The target is a tail terminator from Pseudomonadota, and such proteins cap the tail tube of tailed phages. The chain modeled here, which may be a single domain, reads: MPIDMQSEIIAEVIARLAVVESFGGLVSEDSVLRVIDAEDTEGLPDDFIVIQPGGVEELERAAGGGSVRERVTFNITAITRRRGFAPQLRAARLGIKAALPGPKGGLATQGVQVVAFLPETPMPPTEGRRWACHVMPLQVTYVQPLK

The binder is a helical miniprotein of 67 residues, and its starting sequence is: MERLYQDPKYRRYFEEFEELGPKMTSEELVDYMEALFERDGVDQTDRAMLEVELADMLEERREARAA

Modelled complex:
Amino acid sequence: MPIDMQSEIIAEVIARLAVVESFGGLVSEDSVLRVIDAEDTEGLPDDFIVIQPGGVEELERAAGGGSVRERVTFNITAITRRRGFAPQLRAARLGIKAALPGPKGGLATQGVQVVAFLPETPMPPTEGRRWACHVMPLQVTYVQPLK
Amino acid sequence: MERLYQDPKYRRYFEEFEELGPKMTSEELVDYMEALFERDGVDQTDRAMLEVELADMLEERREARAA
């Protein structure tokens, strides 16, 4: 089986995001609801990061059939239930960007070509509610070996 | 920012959550909602925000069932 580039990339992204102050204490590739459901009683920190798989686009196929150039978007969502959500999420978004620096996001994974954040979306808590988030789609262009 | 449950595009998800909740475990309800978002092709940013809003409802449900 050829190396699974998406798995390599997300493992490295998770490892890099683990250093984000407070929010890096939990970095989970899962859905937001499932993380909250699984951690409801004993383990859920006030601040955490969820990475959700997104769309994959095939950009180009190598003439010999040995590889394809693909682009995946991972939604990185910083989530907090702290009362001071706005400063917390501003710190989170800055920490997330700092953890994935430069045109390749600081990723060492061979075959990564471009890393870029797409437009971010802040969401304050709904009236009377606790949870707030900041959604940061991360677009990664890479070469996927087929052999 | 308008609340997502007031948006006609998304209101039905909150309504289904409320309607189905008494009939399901929390795990079943989460599985159902995740499948529904996939079926409808909900934009990933919107989905993340929907799920955060539903999280409060999930927590309230758990507190009510524990009491």
């Amino acid at each position: 089986m050829p190396i699974d580039m998406q798995s390599e990339i997300i493992a490295e992204v998770i490892a890099r995001l683990a250093v984000v102050e407070s929010f890096g204490g939990l970095v989970s590739e899962d859905s937001v609801l499932r993380v909250i459901d699984a951690e409801d009683t004993e383990g859920l920190p006030d601040d955490f990061i969820v990475i959700q798989p997104g769309g994959v686009e095939e950009l180009e196929r190598a003439a010999g059939g040995g590889s394809v150039r693909e682009r995946v978007t991972f939604n990185i969502t910083a989530i907090t239930r702290r009362r001071g959500f706005a400063p917390q999420l501003r710190a989170a978004r800055l920490g997330i960007k700092a953890a994935l620096p430069g045109p390749k996001g600081g990723l060492a994974t061979q075959g990564v070509q471009v890393v870029a954040f797409l437009p971010e979306t802040p969401m304050p808590p709904t009236e009377g509610r606790r949870w707030a988030c900041h959604v940061m789609p991360l677009q990664v262009t890479y070469v996927q070996p087929l052999k | 920012m308008e609340r997502l449950y007031q948006d006609p595009k998304y209101r039905r998800y909150f309504e289904e959550f409320e309607e189905l909740g008494p009939k399901m475990t929390s795990e079943e309800l989460v599985d159902y909602m995740e499948a529904l978002f996939e079926r409808d092709g909900v934009d990933q940013t919107d989905r993340a925000m929907l799920e955060v809003e539903l999280a409060d409802m999930l927590e309230e449900r758990r507190e009510a069932r524990a009491a």

The starting design lies against the target mainly through its third and fourth helices. In helix 3, V30, D31 and E34 meet the target's helical L33 and R34 and the nearby S31 and D37. Helix 4 runs from the target's strands, where Q44, T45, M49 and V52 sit near P53, N75, T121, M123 and V135, towards the arginine-rich loop of R129 and R130, which D56, E59 and E60 face. From helix 1, R3 reaches T126. All structures and binding effects described here are computed, and none has been tested at the bench. The baseline is always the best design so far, and changes are carried forward only when they are predicted to improve on it.

The first design changes Q to L at position 44, early in helix 4. Q44 hydrogen-bonds through its side chain to the backbone of the target's P53, and through its own backbone to N75. What is modeled in this case is the loss of a polar side chain, and it appears to leave binding to the target about unaffected, so the baseline stands. L44 packs on the target's G54 and N75 and keeps the backbone bond; the new nonpolar contact probably offsets the lost hydrogen bond.

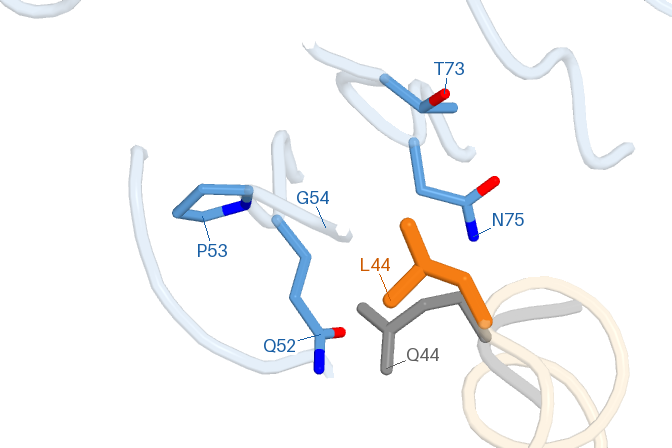
Q to L at position 44, with the old side chain gray, the new one orange and target residues including P53, G54 and N75 blue. Only one of the repeated predictions is pictured each time, with dashes for its possible hydrogen bonds; the text follows the consensus of the predictions, so the two can differ.

The next design combines D to T at position 31, T to D at 45, E to D at 51 and L to F at 58. In the baseline, D31 forms a salt bridge with the target's R34, T45 packs on T121 and V135, E51 bonds to the backbone of V32 and L33, and L58 packs on D37. In silico, this set should lower affinity for the target by a large margin, and the baseline is kept. The model no longer places the binder with confidence, so no new contacts can be read. A charge at 45, facing nonpolar V135, is one plausible cause, but the four effects cannot be separated.

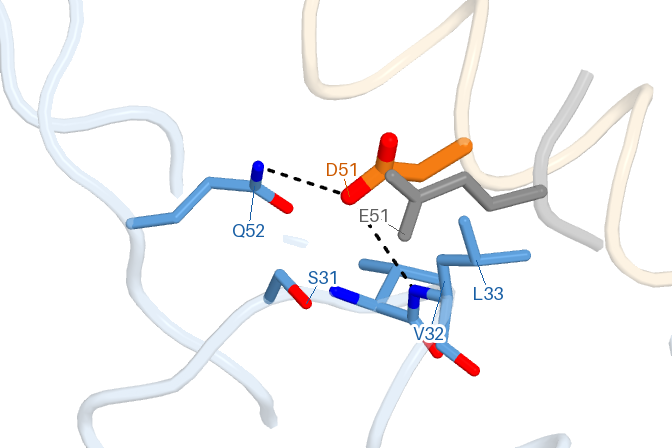
E to D at position 51, near the target's S31, V32, L33 and Q52.

Another four-change design has M to I at position 1, R to L at 3, S to Y at 26 and E to K at 53. R3 packs on the target's T126 and E53 hydrogen-bonds to it, while M1 and S26 make only marginal contacts. Here's what the set is predicted to do to this binder: it keeps affinity about unchanged, and nothing is carried forward. Y26 gains a bond to the backbone of L33 and packs on D37, and K53 packs on M123 while still bonding to T126. L3 loses its contact, so gains and losses may roughly cancel.

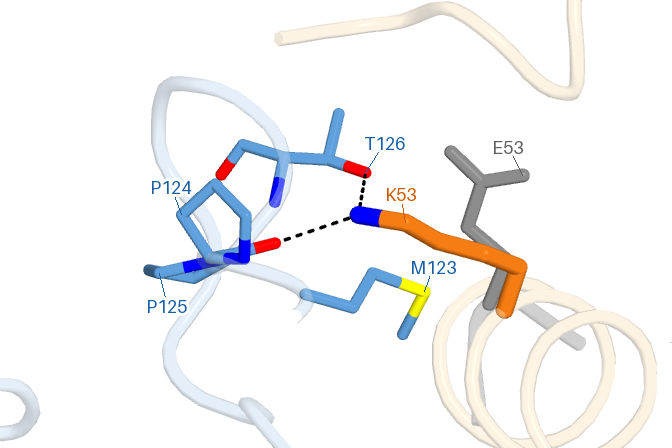
E to K at position 53, with the target's M123, P124, P125 and T126.

Next comes a single change, E to I at position 59, late in helix 4. E59 forms salt bridges with the target's R81 and R130 and also contacts W131. What is modeled in this case is the removal of a negative charge from an arginine-rich patch, and it appears to leave binding to the target about unaffected; the baseline stays. I59 packs on I36 and W131, and the binder's E63 now pairs with R130, which may make up for the lost charge.

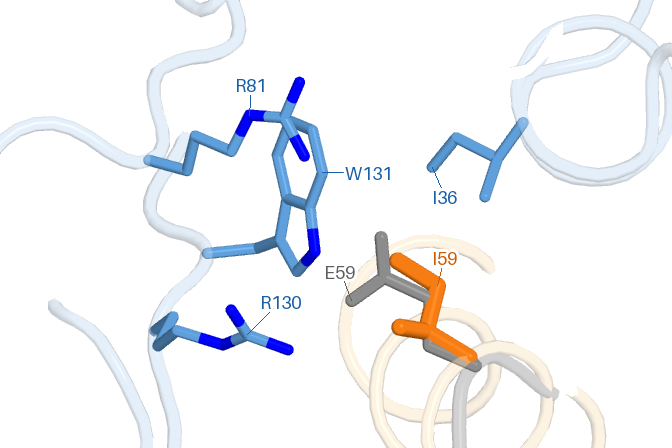
E to I at position 59, with the target's I36, R81, R130 and W131.

A to K at position 48 is also made alone. A48 sits in the middle of helix 4, just touching the target's V32, Q52, T77 and V135. In silico, this change should lower affinity for the target greatly, and it is dropped. The binding pose is no longer predicted with confidence. A long, charged side chain probably suits this close, partly nonpolar contact poorly.

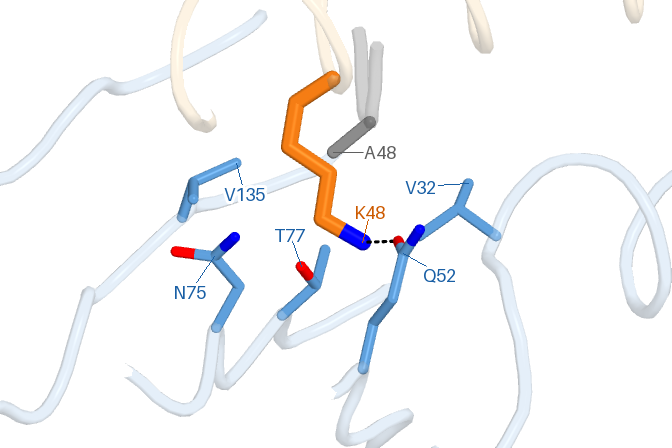
A to K at position 48, with the target's V32, Q52, N75, T77 and V135.

The following design carries M to F at position 1, S to A at 26, M to Y at 49 and L to K at 58. M49 packs on the target's T121 and M123, and L58 on D37; M1 and S26 contribute little. Here's what the four changes are expected to do to this binder: they lower affinity, and the baseline is unchanged. The interface is not modeled reliably, so the contacts give no reason and no one change can be blamed.

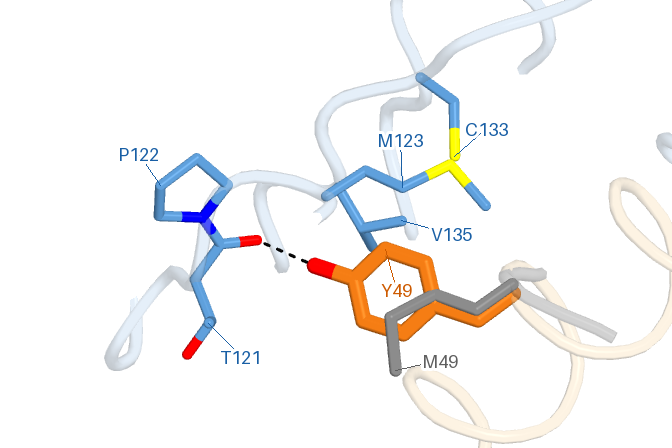
M to Y at position 49, with the target's T121, P122, M123, C133 and V135.

D to E at position 56 keeps the charge and lengthens the side chain. D56 packs on the target's R129 and W131 and bonds to the backbone of R130. What is modeled in this case is a small extension, and it appears to enhance binding to the target, so E56 joins the baseline. E56 keeps those contacts and adds a bond to the backbone of W131; its extra length probably helps it reach.

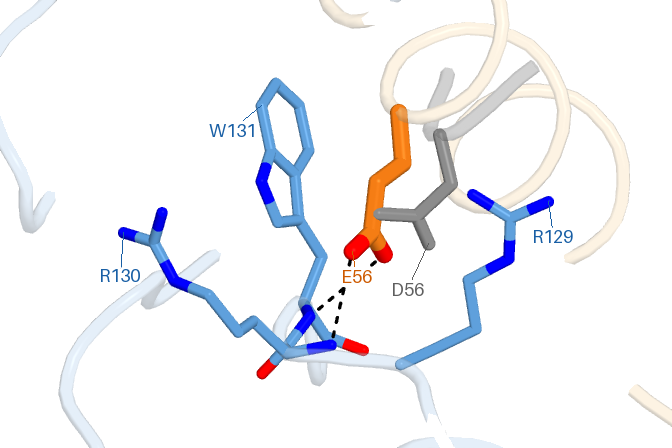
D to E at position 56, with the target's R129, R130 and W131.

On this new baseline, Y to R at position 5 is paired with Q to L at 44. Y5 has no steady target contact, while Q44 bonds to the backbone of P53 and packs on G54. In silico, the pair should lower affinity for the target, and it is not kept. R5 places a positive charge near the target's R129, L44 packs much as before, and V52 loses contacts with V32, I79 and W131. Repulsion at R129 may contribute, though the pair is not separated here.

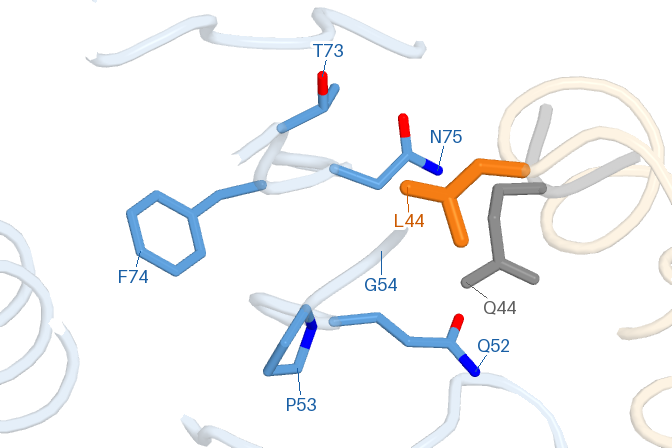
Q to L at position 44, with target residues including P53, G54, F74 and N75.

T to W at position 45 stands alone. T45 packs on the target's T121 and V135. Here's what this change is predicted to do to this binder: it lowers affinity sharply, and T45 stays. The pose becomes uncertain, probably because so bulky a side chain does not fit where a small one sat.

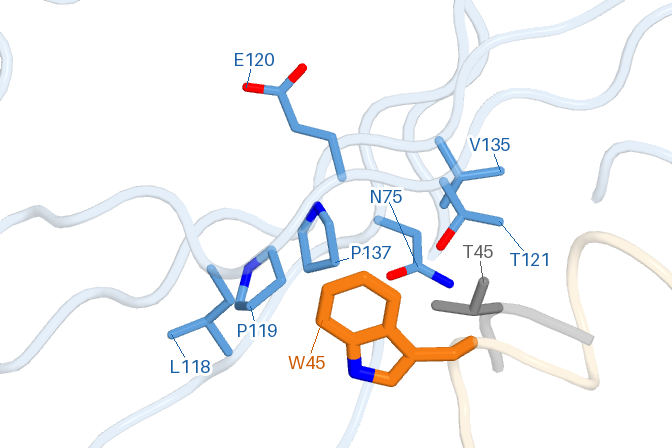
T to W at position 45, with target residues including N75, T121, V135 and P137.

Then E to D at position 2, L to W at 4, M to F at 49 and E to R at 51 are combined. E2 and L4 only graze the target's T126 and M123, M49 packs on T121 and M123, and E51 bonds to the backbone of V32 and L33. What is modeled in this case is a set including a charge reversal at 51, and it appears to impair binding to the target severely; the baseline remains. With no dependable pose, the damage cannot be assigned to any one change.

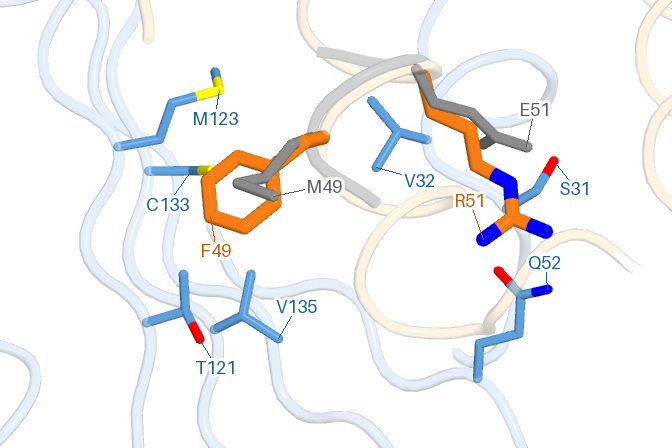
E to R at position 51 and M to F at 49, laid onto the earlier pose, with target residues including V32, Q52, T121 and M123.

E to L at position 34, in helix 3, replaces a side chain that hydrogen-bonds to the target's S31. In silico, this change should lower affinity for the target, and E34 is retained. L34 packs on S31, L33 and R34, but A55 and E59 lose their packing on W131. Losing the polar bond may matter, though the contacts do not settle it.

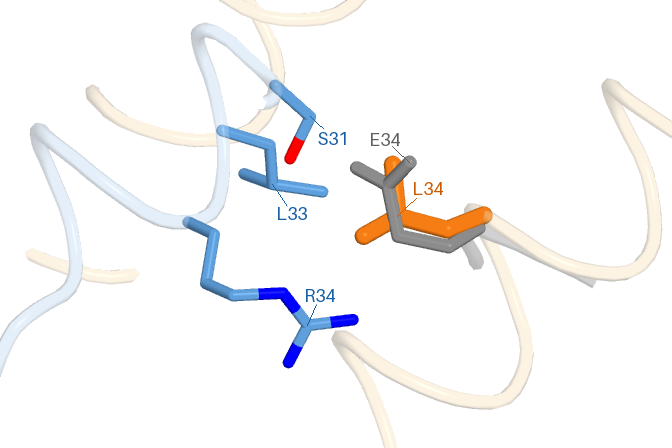
E to L at position 34, with the target's S31, L33 and R34.

The same change returns with E to M at position 27, F to W at 37 and Q to P at 44. E27 and F37 make slight contacts with the target's D37 and L33, E34 bonds to S31, and Q44 bonds to P53 and N75. Here's what the set is expected to do to this binder: it lowers affinity by a wide margin, and none of it is kept. The model finds no trustworthy placement. Proline tends to disrupt helices, so P44 is a suspect, but not an isolated one.

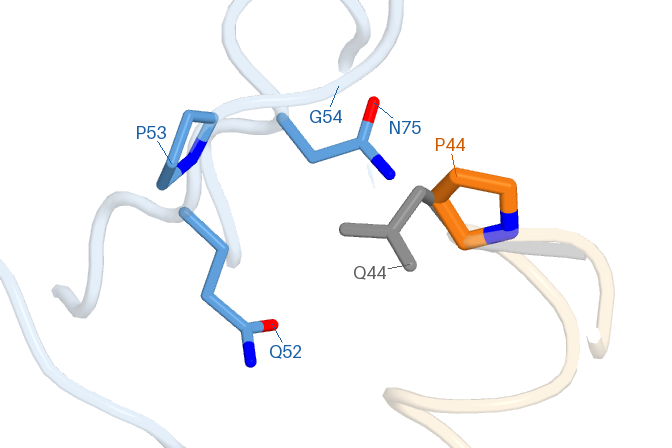
Q to P at position 44, with the target's Q52, P53, G54 and N75.

Another design joins L to I at position 4, E to L at 34, V to L at 52 and E to D at 60. L4 grazes the target's M123, E34 bonds to S31, V52 packs on V32, I79, M123, W131 and C133, and E60 pairs with R129. What is modeled in this case is this set of four, and it appears to enhance binding to the target, so all four enter the baseline. I4 packs on M123, L34 on S31, L33 and R34, and D60 pairs with both R129 and R130. L52 gives up I79 but keeps its other contacts. The extra nonpolar packing and charge pairing may outweigh the lost bond at 34, but the credit belongs to the set.

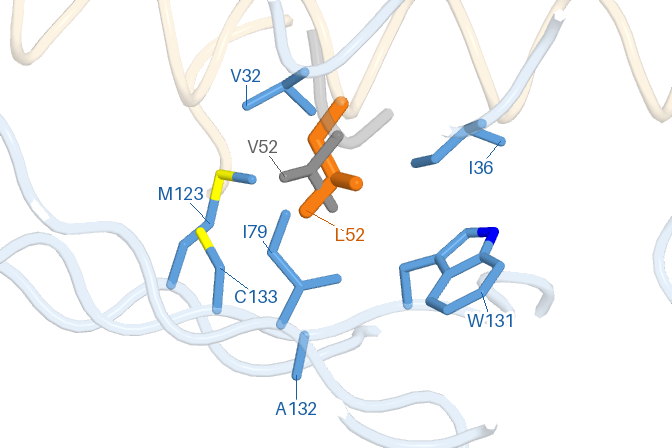
V to L at position 52, with target residues including V32, I79, M123, W131 and C133.

I to Q at position 4 and L to Q at 54 come next. I4 packs on the target's M123 and L54 on L33. In silico, the pair should lower affinity for the target, and the baseline keeps both nonpolar residues. Q4 finds no steady partner, Q54 only brushes L33, and E56 loses its salt bridge with R130. Polar side chains probably suit these nonpolar neighbors less well.

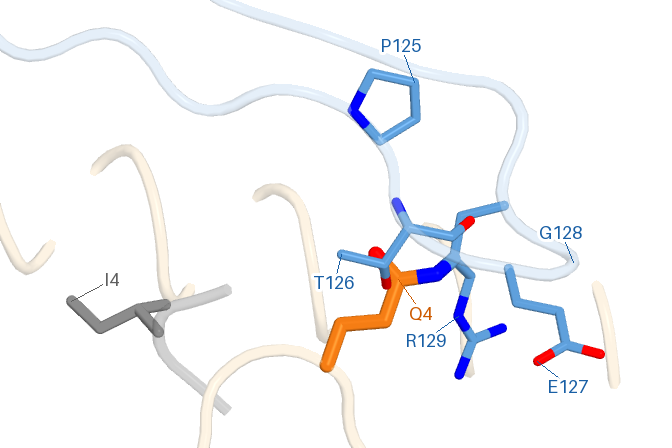
I to Q at position 4, with the old binder laid onto the new pose and the target's P125, T126, E127, G128 and R129.

R to K at position 62, near the end of helix 4, keeps the positive charge. R62 forms a salt bridge with the target's D37. Here's what this change is predicted to do to this binder: it raises affinity, and K62 is carried forward. Yet K62 only skims D37, and the one gain is a bond from the backbone of E56 to R130, so the contacts do not explain the improvement.

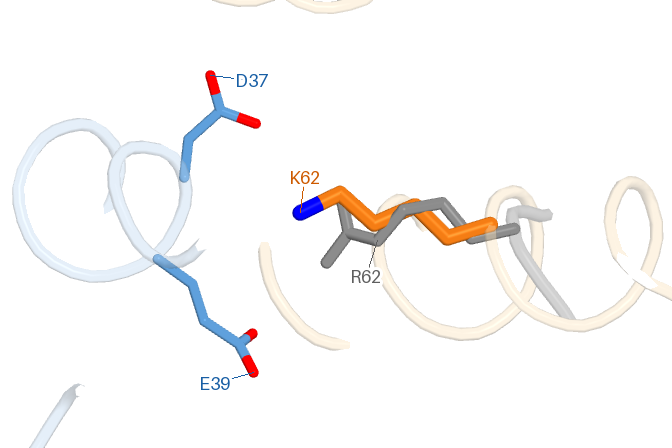
R to K at position 62, with the target's D37 and E39.

Q to L at position 44 and E to I at 59 now appear together. Q44 packs on the target's G54 and N75 and bonds to the backbone of T73, and E59 packs on R130 and W131. What is modeled in this case is the exchange of two polar side chains for nonpolar ones, and it appears to enhance binding to the target; both join the baseline. L44 keeps its packing, I59 packs on A38, T41 and R130, and S26 and K62 both gain contacts with E39. Added nonpolar contact may help, although I4 loses M123 and the pair is not separated on this baseline.

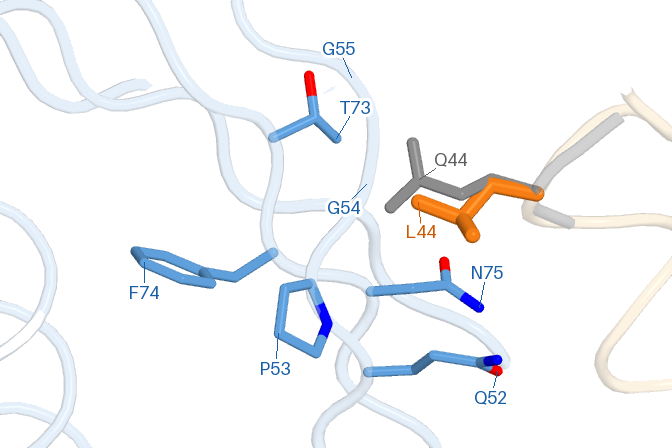
Q to L at position 44, with target residues including G54, T73, F74 and N75.

The next set is S to G at position 26, M to I at 33, E to Y at 53 and D to N at 60. S26 bonds to the target's E39, M33 barely meets L33, E53 pairs with R129, and D60 with R129 and R130. In silico, the set should lower affinity for the target, and it is left out. Y53 packs on T126 and R129, but G26 loses E39 and N60 merely brushes R129. Removing two negative charges beside arginines probably costs binding, though the shares are unknown.

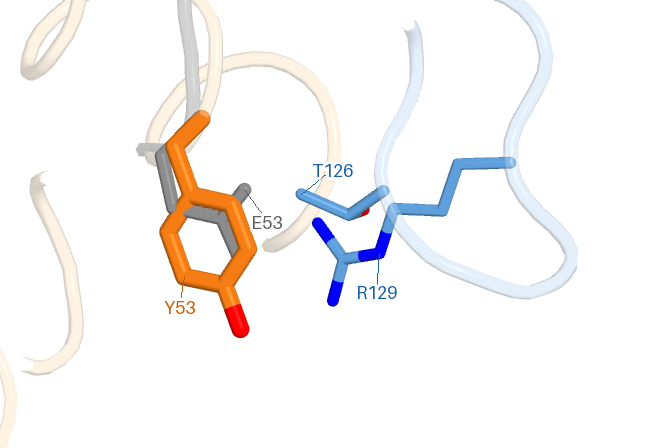
E to Y at position 53, with the target's T126 and R129.

R to P at position 3, A to L at 48, E to I at 51 and K to W at 62 follow. R3 packs on the target's T126, A48 on V135, E51 packs on V32 and L33 and bonds to their backbone, and K62 bonds to the backbone of E39. Here's what the set is predicted to do to this binder: it lowers affinity greatly, and the baseline stays. L48 packs on M123 and C133, I51 keeps only its packing, W62 packs on A38 and E39, and T45 loses T121 and V135. The larger residue at 48 may crowd its neighbors, but the cause is not isolated.

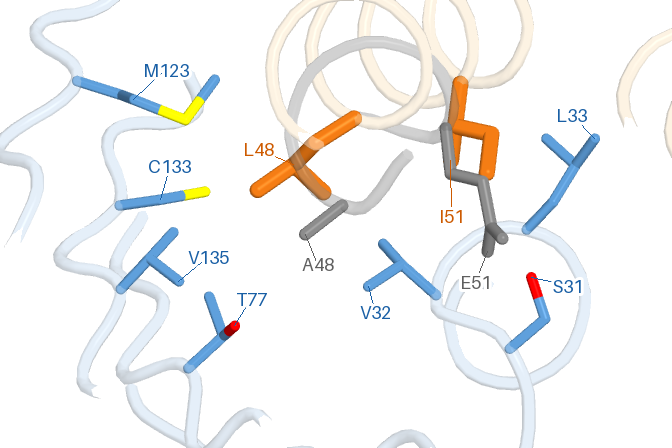
E to I at position 51 and A to L at 48, with target residues including V32, L33, M123, C133 and V135.

The last design brings M to S at position 1, Y to R at 5, F to I at 37 and T to V at 45. M1 and Y5 have weak contacts with the target's P122 and T126, F37 has no steady one, and T45 packs on T121 and V135. What is modeled in this case is this set of four, and it appears to enhance binding to the target, so it becomes the baseline. V45 keeps its contacts and adds P137, S1 packs on M123, and L44 reaches F74. R5 again lies near R129, a like charge that this set evidently tolerates in the model. Nonpolar V45 probably suits its surroundings, but the set shares the credit.

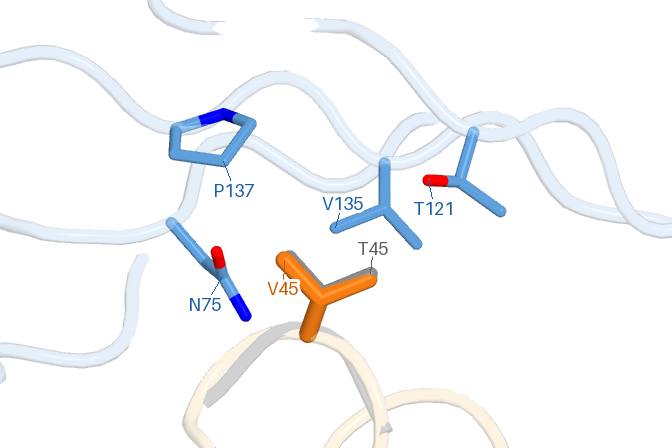
T to V at position 45, with the target's N75, T121, V135 and P137.

This last design is the best overall, with a confidently modeled interface and predicted binding far better than that of the start. Its sequence is: SERIRQDPKYRRYFEEFEELGPKMTSEELVDYMLALIERDGVDLVDRAMLELELAEMLIDRKEARAA

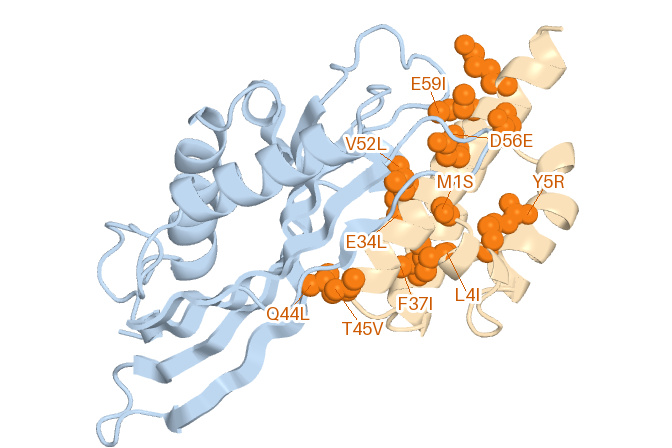
The whole final complex, with the target pale blue, the binder pale orange and the side chains that differ from the start shown as orange spheres.

Taken together, the predictions favor a binder whose fourth helix carries most of the interface. At its start, facing G54, N75, T121 and V135 of the target, they favor compact nonpolar side chains: L44 is neutral alone but part of an improved pair, and V45 belongs to an improved set, whereas W45 alone is strongly disfavored. Position 48 is best left as alanine, since lysine alone is predicted to be very harmful and leucine appears only in a poor set. M49 and E51 are also best kept, as every design that alters them fares worse, though always alongside other changes. L52 and L54 suit the nonpolar surface around V32, L33 and M123.

Towards R129 and R130 the target wants negative charge, and reach matters: E56 is the clearest single gain, and D60 sits in a favored set while N60 sits in a disfavored one. The charge is not needed everywhere, because I59 is tolerated alone and favored with L44. At position 62, lysine is preferred to arginine for reasons the contacts leave open. In helix 3, D31 pairs with R34 and is worth keeping, while L34 depends on context, being unfavorable alone but acceptable within a better set. The same caution applies to R5, which falls in one worse design and one better. What the predictions most clearly advise against is bulk at 45 and a long charged side chain at 48.